# Engineering a minibinder against an archaeal STAS domain-containing protein

The target is a STAS domain-containing protein from Archaea.

Target sequence: MRNEDVFIRKTTNYRVWIDETGIGRIRILKRINFKTLASLFEELHGEIKKRINEGKVHIVFYISKSLYEEMSVNAKDFLGFCQSCMGIKFELVLIGL

Starting binder sequence: NSITYEEFRVVIRLLLAGKFGRARRAIRALARKYRDSERARRQVRMLERNLRAAEEEDEEEEQ

The two are predicted to dock like this:
């Protein structure tokens, strides 16, 4: 049975969803701080784990270059940590703007 | 070898809960566990920066 996209959060600031293949996706639309960023990842992780029985959590994160450059040091460190960790499939996608 | 995402999440959940003493102890335990890994040492430094920043945000909000 094919899963449809399941939107976890959909606001003017960001979108968080799980697509039909079970990949978690976060799209940042406006400036985001560390606490909010970390909270989105925790919520998405929990929702993914409800839907998969085994395997690594797979998260793809989308942000414009300009918004990425505006992030605080600790928010950028958070993303860098996700890129370096074992046990997660993490992709950072810098979109044009 | 490097810090796992699950170990990272433990620290992050402590930071989000404002349990900075526990977060600091967790980070130090990871530093000891992975003391022979340069990659893990870089990860620990990043976690320490996150802890400091989170502590500062909480202090500012309480003022």
């Amino acid at each position: 049975m094919r899963n449809e996209d399941v939107f976890i959060r959909k606001t003017t600031n960001y979108r968080v969803w799980i697509d039909e293949t079970g990949i978690g996706r976060i799209r940042i639309l406006k400036r985001i701080n560390f606490k909010t960023l970390a909270s989105l990842f925790e919520e998405l992780h929990g929702e993914i784990k409800k839907r998969i029985n085994e395997g690594k959590v797979h998260i793809v994160f989308y942000i414009s270059k300009s918004l990425y450059e505006e992030m605080s040091v600790n928010a950028k460190d958070f993303l860098g940590f996700c890129q370096s960790c074992m046990g997660i499939k993490f992709e950072l996608v810098l979109i044009g703007l | 070898n490097s810090i796992t995402y699950e170990e990272f999440r433990v620290v992050i959940r402590l930071l989000l809960a404002g349990k900075f003493g526990r977060a600091r102890r967790a980070i130090r335990a990871l530093a000891r566990k992975y003391r022979d890994s340069e990659r893990a040492r870089r990860q620990v430094r990043m976690l320490e920066r996150n802890l400091r920043a989170a502590e500062e945000e909480d202090e500012e909000e309480e003022q």

Every structure and every verdict on binding here comes from prediction, not from measurement.

## Helices 1 and 3 at the interface

The first candidate is R9Q + R49V. Binder Arg9, in helix 1, forms a salt bridge with target Glu42 and a hydrogen bond to target His45, while binder Arg49, in helix 3, pairs with target Asp77. Predicted affinity falls. Gln9 hydrogen-bonds to both former partners, but Val49 has no steady contact. Giving up both salt bridges together may be the cost, though neither is shown to be essential.

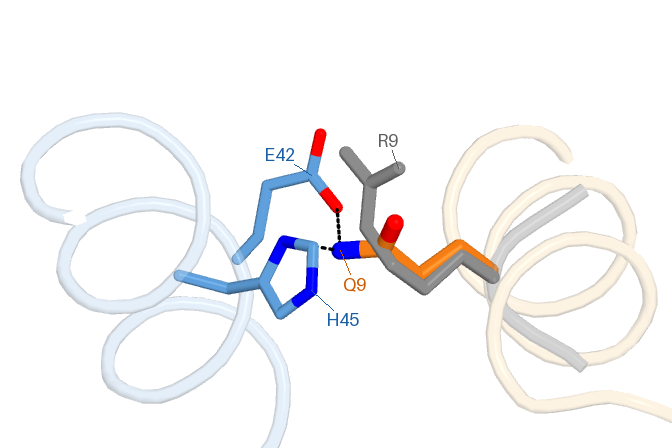
R9Q beside target Glu42 and His45, with the old side chain gray, the new one orange and target residues blue. Here and below, any dashes link polar atoms that lie close in one sampled model; a bond that most other predictions lack is treated as absent in the text.

The starting design remains the parent sequence for Y5W + L47Y. Binder Tyr5 lies against target His45, Cys85 and Ile88, and binder Leu47 against target Phe81. The pair is expected to hurt greatly. Trp5 adds a hydrogen bond to target His45 and reaches target Cys82 and Gly87, while Tyr47 keeps the leucine's partner. The contacts do not explain the loss, though the larger rings may be hard to accommodate.

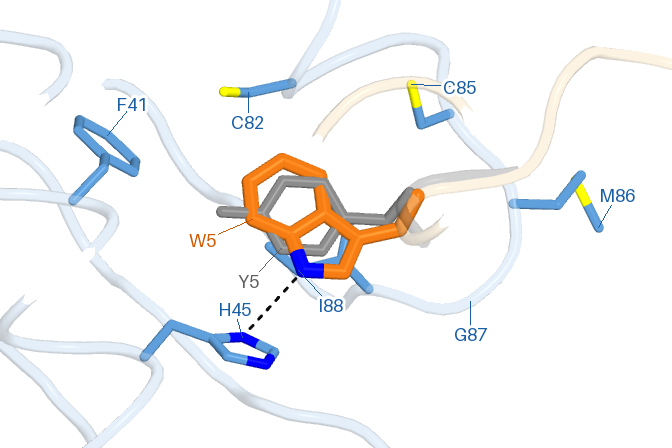
Y5W among target residues including His45, Cys82, Cys85 and Ile88.

R13I + N50E + A53S alters both helices. Binder Arg13 rests on target Glu42, Asn50 on target Phe34 and Asn74, and Ala53 on that same asparagine. The candidate is inferior by the score. Ile13 keeps its contact, Ser53 only grazes its partner, and Glu50 leaves target Phe34 and sits near target Asp77. Repulsion between the two carboxylates is a plausible contributor.

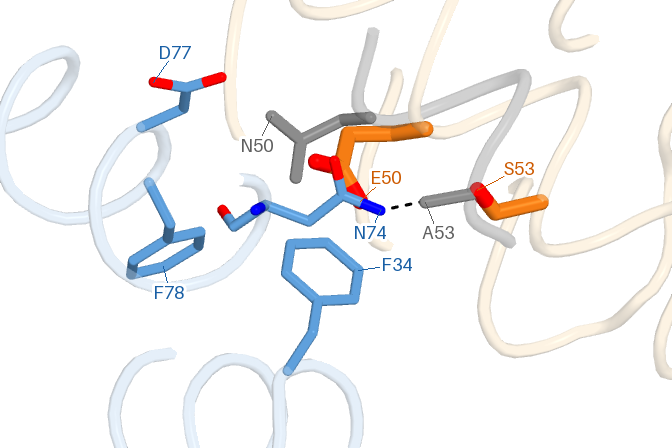
N50E and A53S with target Phe34, Asn74, Asp77 and Phe78.

I3V + R9H shortens binder Ile3, a loop residue that touches target Phe81 and shares a backbone hydrogen bond with target Met86, and replaces the arginine paired with target Glu42. Predicted affinity falls sharply. Val3 keeps the packing but loses the backbone bond, and His9 offers a hydrogen bond in place of the salt bridge. In this parent sequence, the combined losses may loosen the start of helix 1.

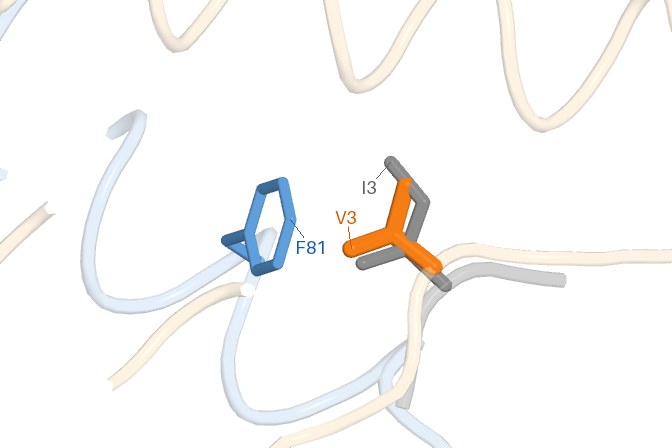
I3V next to target Phe81.

Next comes Y5L + E6V + L15F. Binder Tyr5 sits by target His45, Cys85 and Ile88, Glu6 hydrogen-bonds to that histidine, and Leu15 just brushes target Phe34. The result is far inferior by the score. The binder cannot be placed reliably, so there are no new contacts from which to identify a cause.

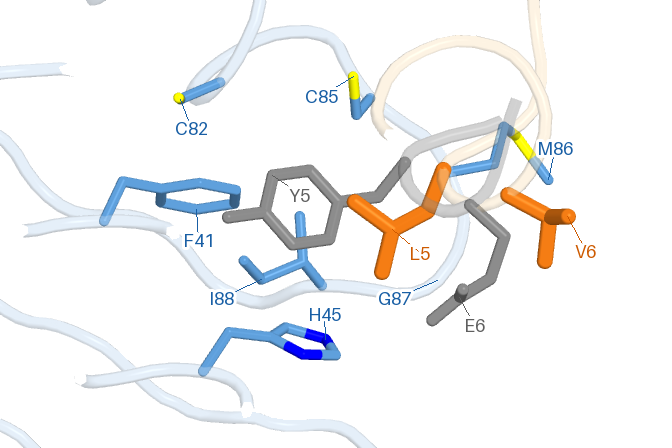
Y5L and E6V with target residues including Phe41, His45, Cys85 and Ile88.

## Around target Phe34 and Glu42

L15V + D58S changes binder Leu15, at the fringe of target Phe34, and binder Asp58, which forms a salt bridge with target Lys35. Predicted affinity rises, and this candidate becomes the parent sequence. Val15 now settles against the phenylalanine, while Ser58 has no lasting partner. Closer packing could contribute, but the substitutions are not tested separately. The salt bridge from position 58 appears dispensable.

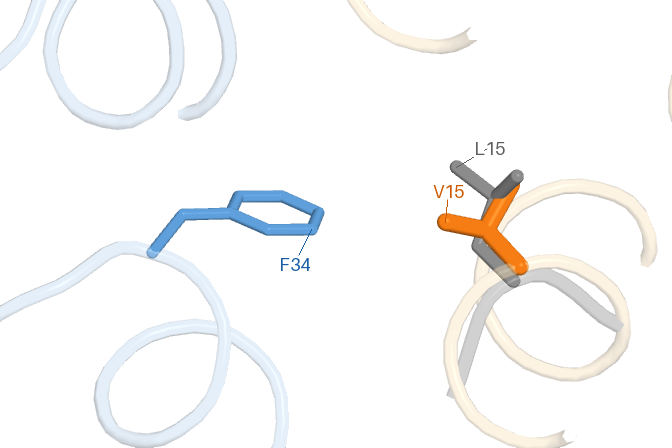
L15V next to target Phe34.

Y5S + R9H + N50F replaces binder Tyr5, which touches target His45 and Ile88 and bonds through its backbone to target Met86; Arg9, which engages target Glu42 and His45; and Asn50, which meets target Phe34 and Asn74. The combination is expected to help, and all three substitutions are carried forward.

Ser5 lies against target Met86. His9 nestles among target Phe41, Glu42, His45 and Met86, hydrogen-bonding to the glutamate, and Phe50 covers target Phe34, Asp77 and Phe78. The backbone bonds to target Met86 disappear, so the new packing probably compensates. Since R9H also appears in a much inferior candidate, its value may depend on its neighbors, perhaps on room left by the small Ser5.

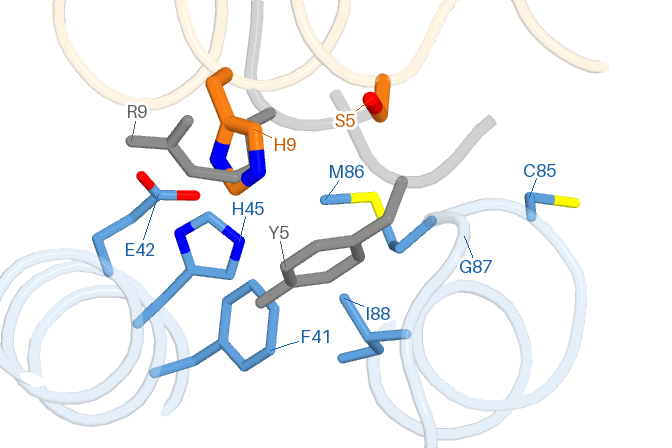
R9H and Y5S with target residues including Phe41, Glu42, His45 and Met86.

In I12H + F50Y + E61Y, the outgoing binder residues are Ile12, against target Glu42 and Phe78; Phe50, against target Phe34, Asp77 and Phe78; and Glu61, paired with target Lys35. Predicted affinity falls steeply, and no trustworthy arrangement of the complex emerges. Polar groups at positions 12 and 50 may suit the target's aromatic surface poorly, but this is an inference from chemistry alone.

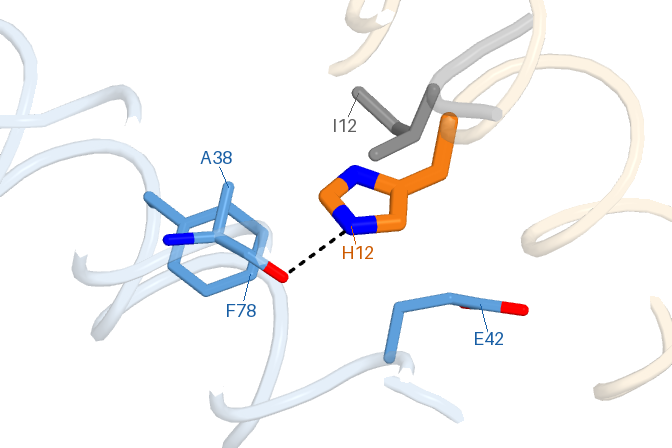
I12H with target Ala38, Glu42 and Phe78.

M46Y + F50Y puts tyrosines in place of binder Met46, which touches target Phe81, and Phe50, which spans target Phe34, Asp77 and Phe78. By the score, this candidate is far inferior. Its position on the target is uncertain. A buried hydroxyl at position 50 or a rigid ring replacing flexible methionine could each be responsible.

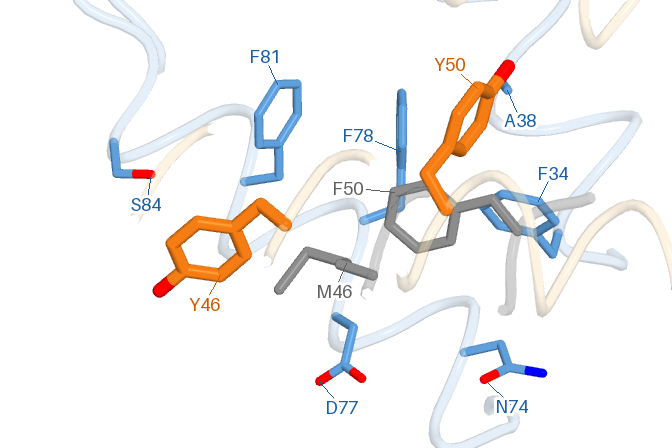
F50Y and M46Y with target residues including Phe34, Asp77, Phe78 and Phe81.

R13H + E57D addresses two charged binder residues. Arg13 now forms a salt bridge with target Glu42, and Glu57 hydrogen-bonds to target Asn33 and the backbone of target Phe34 and Lys35. The substitutions are expected to hurt severely, and the prediction yields no dependable complex. Aspartate keeps the charge but may be too short to reach the backbone, while mostly neutral histidine is a poor salt-bridge partner.

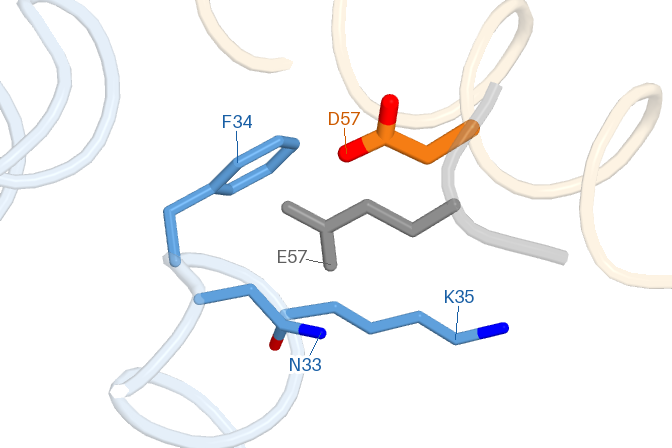
E57D with target Asn33, Phe34 and Lys35.

## Helix 2 and the rim of the interface

V15L + R22E + A26V restores leucine at binder position 15 and changes two residues in helix 2. None of the three steadily touches the target in the parent sequence. The candidate is superior by the score and becomes the new parent sequence. The new residues make no steady contact either, so contacts do not explain the gain. An effect on the binder's own fold or charge is possible. With both directions of the exchange appearing in improved candidates, position 15 shows no clear preference between leucine and valine.

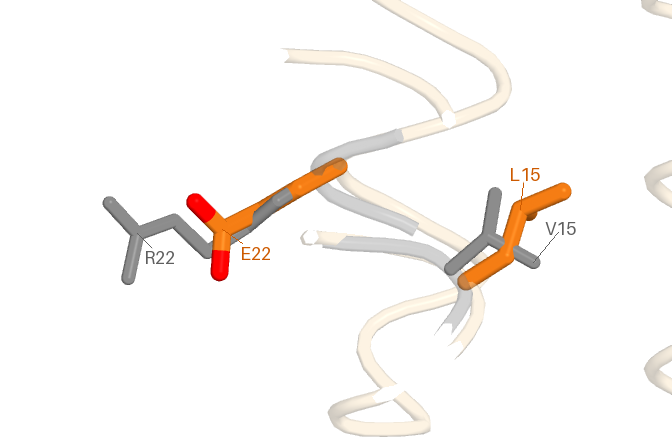
V15L and R22E on the binder, with no target residue near enough to be drawn.

L16M + R49N replaces binder Leu16, which lies across target Lys35, Ala38, Ser39 and Glu42, and Arg49, which bonds to target Asn74 and Asp77. Predicted affinity falls. Met16 keeps the leucine's partners except the glutamate, and Asn49 merely skims target Asn74. A poorer fit at position 16 or the loss of both polar links at position 49 may account for this.

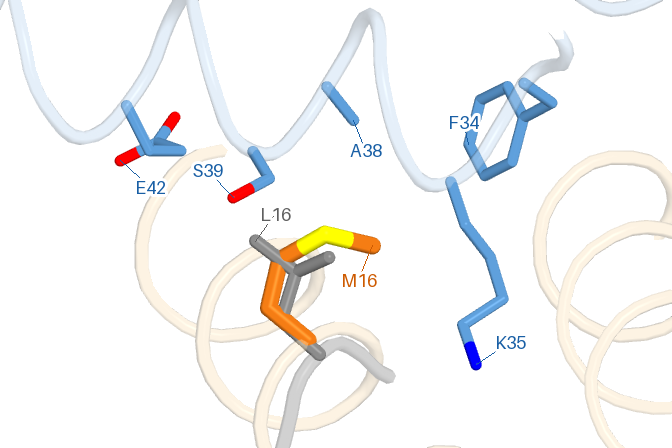
L16M with target Phe34, Lys35, Ala38, Ser39 and Glu42.

F8A + R24E + R49S changes the same arginine, along with binder Phe8, which touches target Phe78, Phe81 and Met86, and Arg24, which has no steady partner. Predicted affinity is essentially unchanged, and the parent sequence stays. Ala8 still meets target Phe81, Ser49 keeps the hydrogen bond to target Asn74, and binder His9 and Ile12 make new contacts with target Met86. These may offset the missing ring and salt bridge.

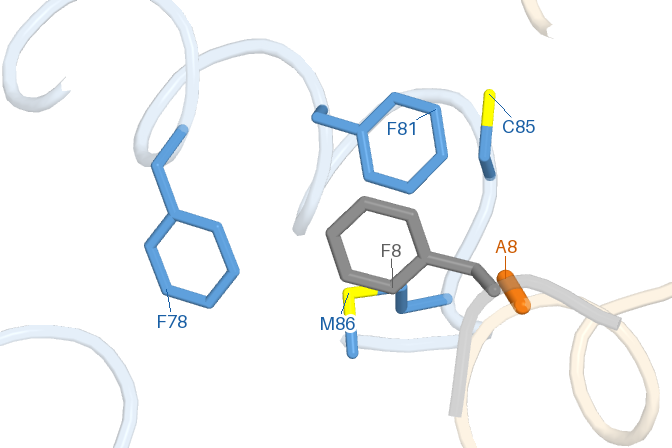
F8A with target Phe78, Phe81, Cys85 and Met86.

## Helix 3 and the region around target Met86

S5Y + R49K + F50M replaces binder Ser5, beside target Met86; Arg49, bonded to target Asn74 and Asp77; and Phe50, which touches those two residues and target Phe34 and Phe78. The set is expected to hurt greatly. Binder Lys49 keeps the salt bridge and Met50 the same neighbors, but the binder shifts. Tyr5 recovers its backbone bond to target Met86, while binder His9 loses its hydrogen bond to target Glu42 and its packing against target His45. This suggests that Tyr5 and His9 compete for space, although losing the ring at position 50 may also matter.

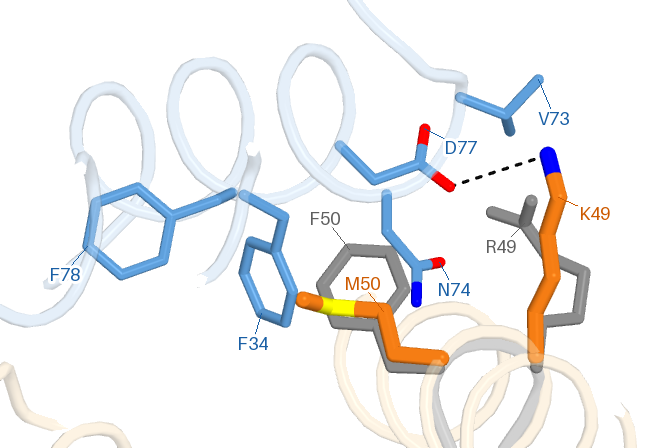
F50M and R49K near target Phe34, Asn74, Asp77 and Phe78, with the old binder overlaid on the new pose.

A54W + E57Q enlarges binder Ala54, which touches target Lys35, and neutralizes Glu57, which bonds to target Asn33 and the adjoining backbone. Predicted affinity falls a long way. Trp54 reaches target Ala38 as well, but Gln57 loses the hydrogen bonds and scarcely meets target Lys35. A carboxylate probably suits the exposed backbone NH groups at the start of this target helix; alternatively, the bulky tryptophan may push position 57 away.

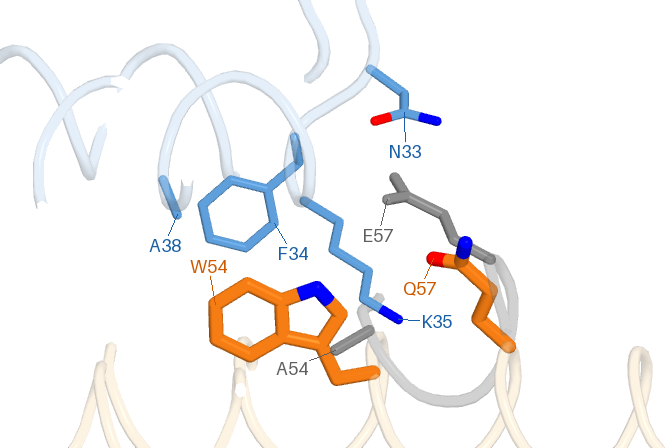
E57Q and A54W with target Asn33, Phe34, Lys35 and Ala38.

N1Q + H9R + F50M involves binder Asn1, which has no steady contact; His9, set among target Phe41, Glu42, His45 and Met86; and Phe50, on the patch around target Phe34 and Phe78. This candidate is far inferior by the score. Gln1 remains free, Arg9 regains its salt bridge but lacks contact with target Phe41 and Met86, and Met50 adds target Phe81. Rings at positions 9 and 50 may fill these sites better than flexible chains in this setting.

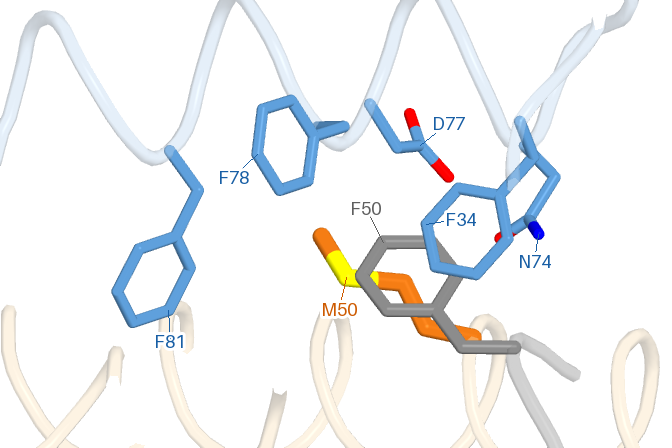
F50M with target Phe34, Asn74, Asp77, Phe78 and Phe81.

F8L + S58D exchanges binder Phe8, against target Phe78, Phe81 and Met86, and Ser58, which now hydrogen-bonds to target Lys35. The pair is expected to make little difference and is not kept. Leu8 touches target Phe81, Cys85 and Met86, and Asp58 restores the salt bridge to the lysine. Both positions appear tolerant.

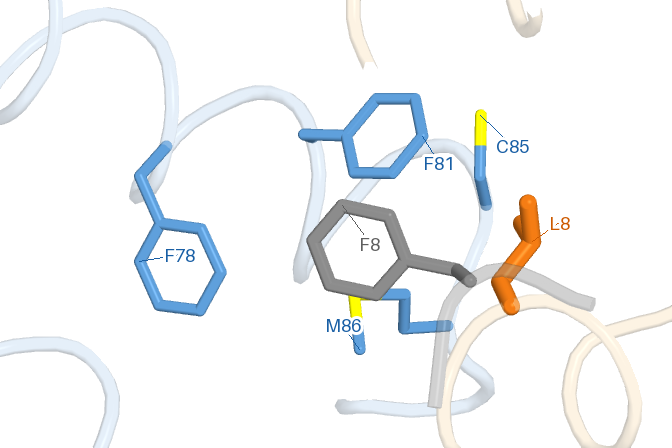
F8L with target Phe78, Phe81, Cys85 and Met86.

S5A + F50Y + A54Y alters binder Ser5, next to target Met86; Phe50, over target Phe34 and Phe78; and Ala54, next to target Lys35. Predicted affinity falls heavily, with no reliable placement from which to read contacts. Every candidate containing Tyr50 ends this way, which casts suspicion on its hydroxyl, although other substitutions always accompany it.

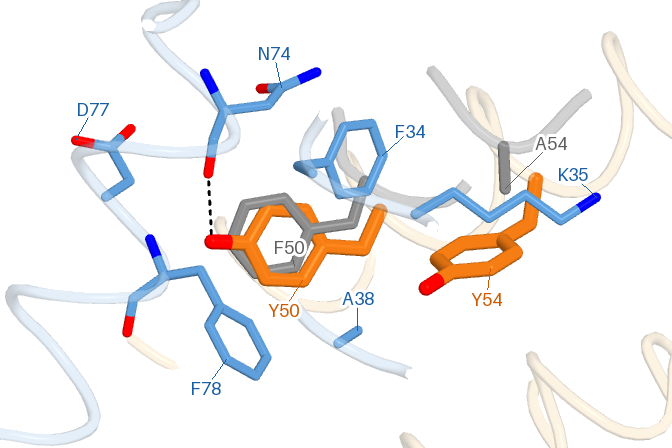
F50Y and A54Y with target residues including Phe34, Lys35, Asp77 and Phe78.

## The interface as a whole

The best design is the parent sequence produced by V15L + R22E + A26V. It differs from the start by Y5S + R9H + R22E + A26V + N50F + D58S, is far superior to it by the score, and has a confidently predicted interface.

Final binder sequence: NSITSEEFHVVIRLLLAGKFGEARRVIRALARKYRDSERARRQVRMLERFLRAAEEESEEEEQ

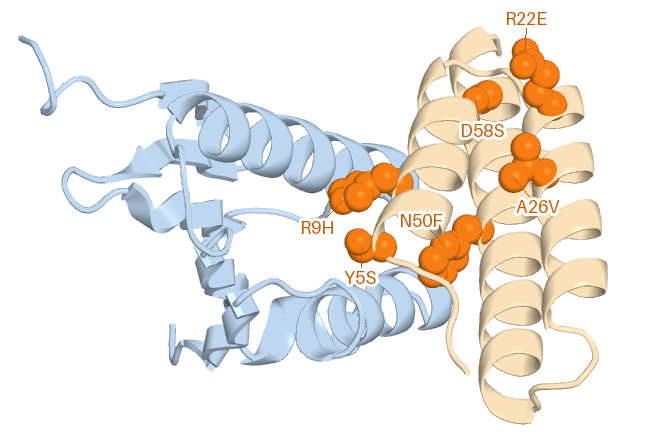
The final complex, with the target pale blue, the binder pale orange and side chains that differ from the start as orange spheres.

The predictions favor a binder that covers target Phe34, Phe78, Phe81 and Met86 with mostly nonpolar side chains and places polar partners around them. On binder helix 1, this means small Ser5 together with the ring of His9, aliphatic Ile12 and Leu16, and positive Arg13 opposite target Glu42. On helix 3, it means flexible Met46 against target Phe81, a nonpolar ring at Phe50, small Ala54, and Glu57, whose long acidic side chain reaches target Asn33 and the neighboring backbone. These preferences come from grouped substitutions, so each is an inference.

Binder positions 8 and 58 accept alternatives, and position 49 tolerates a serine that keeps the hydrogen bond to target Asn74. The predictions disfavor combinations that put glutamate, tyrosine or methionine at position 50, large rings at 46 or 54, histidine at 12 or 13, or a shorter or neutral side chain at 57. Overall, they favor side chains that fit together on this surface over added bulk or salt bridges for their own sake.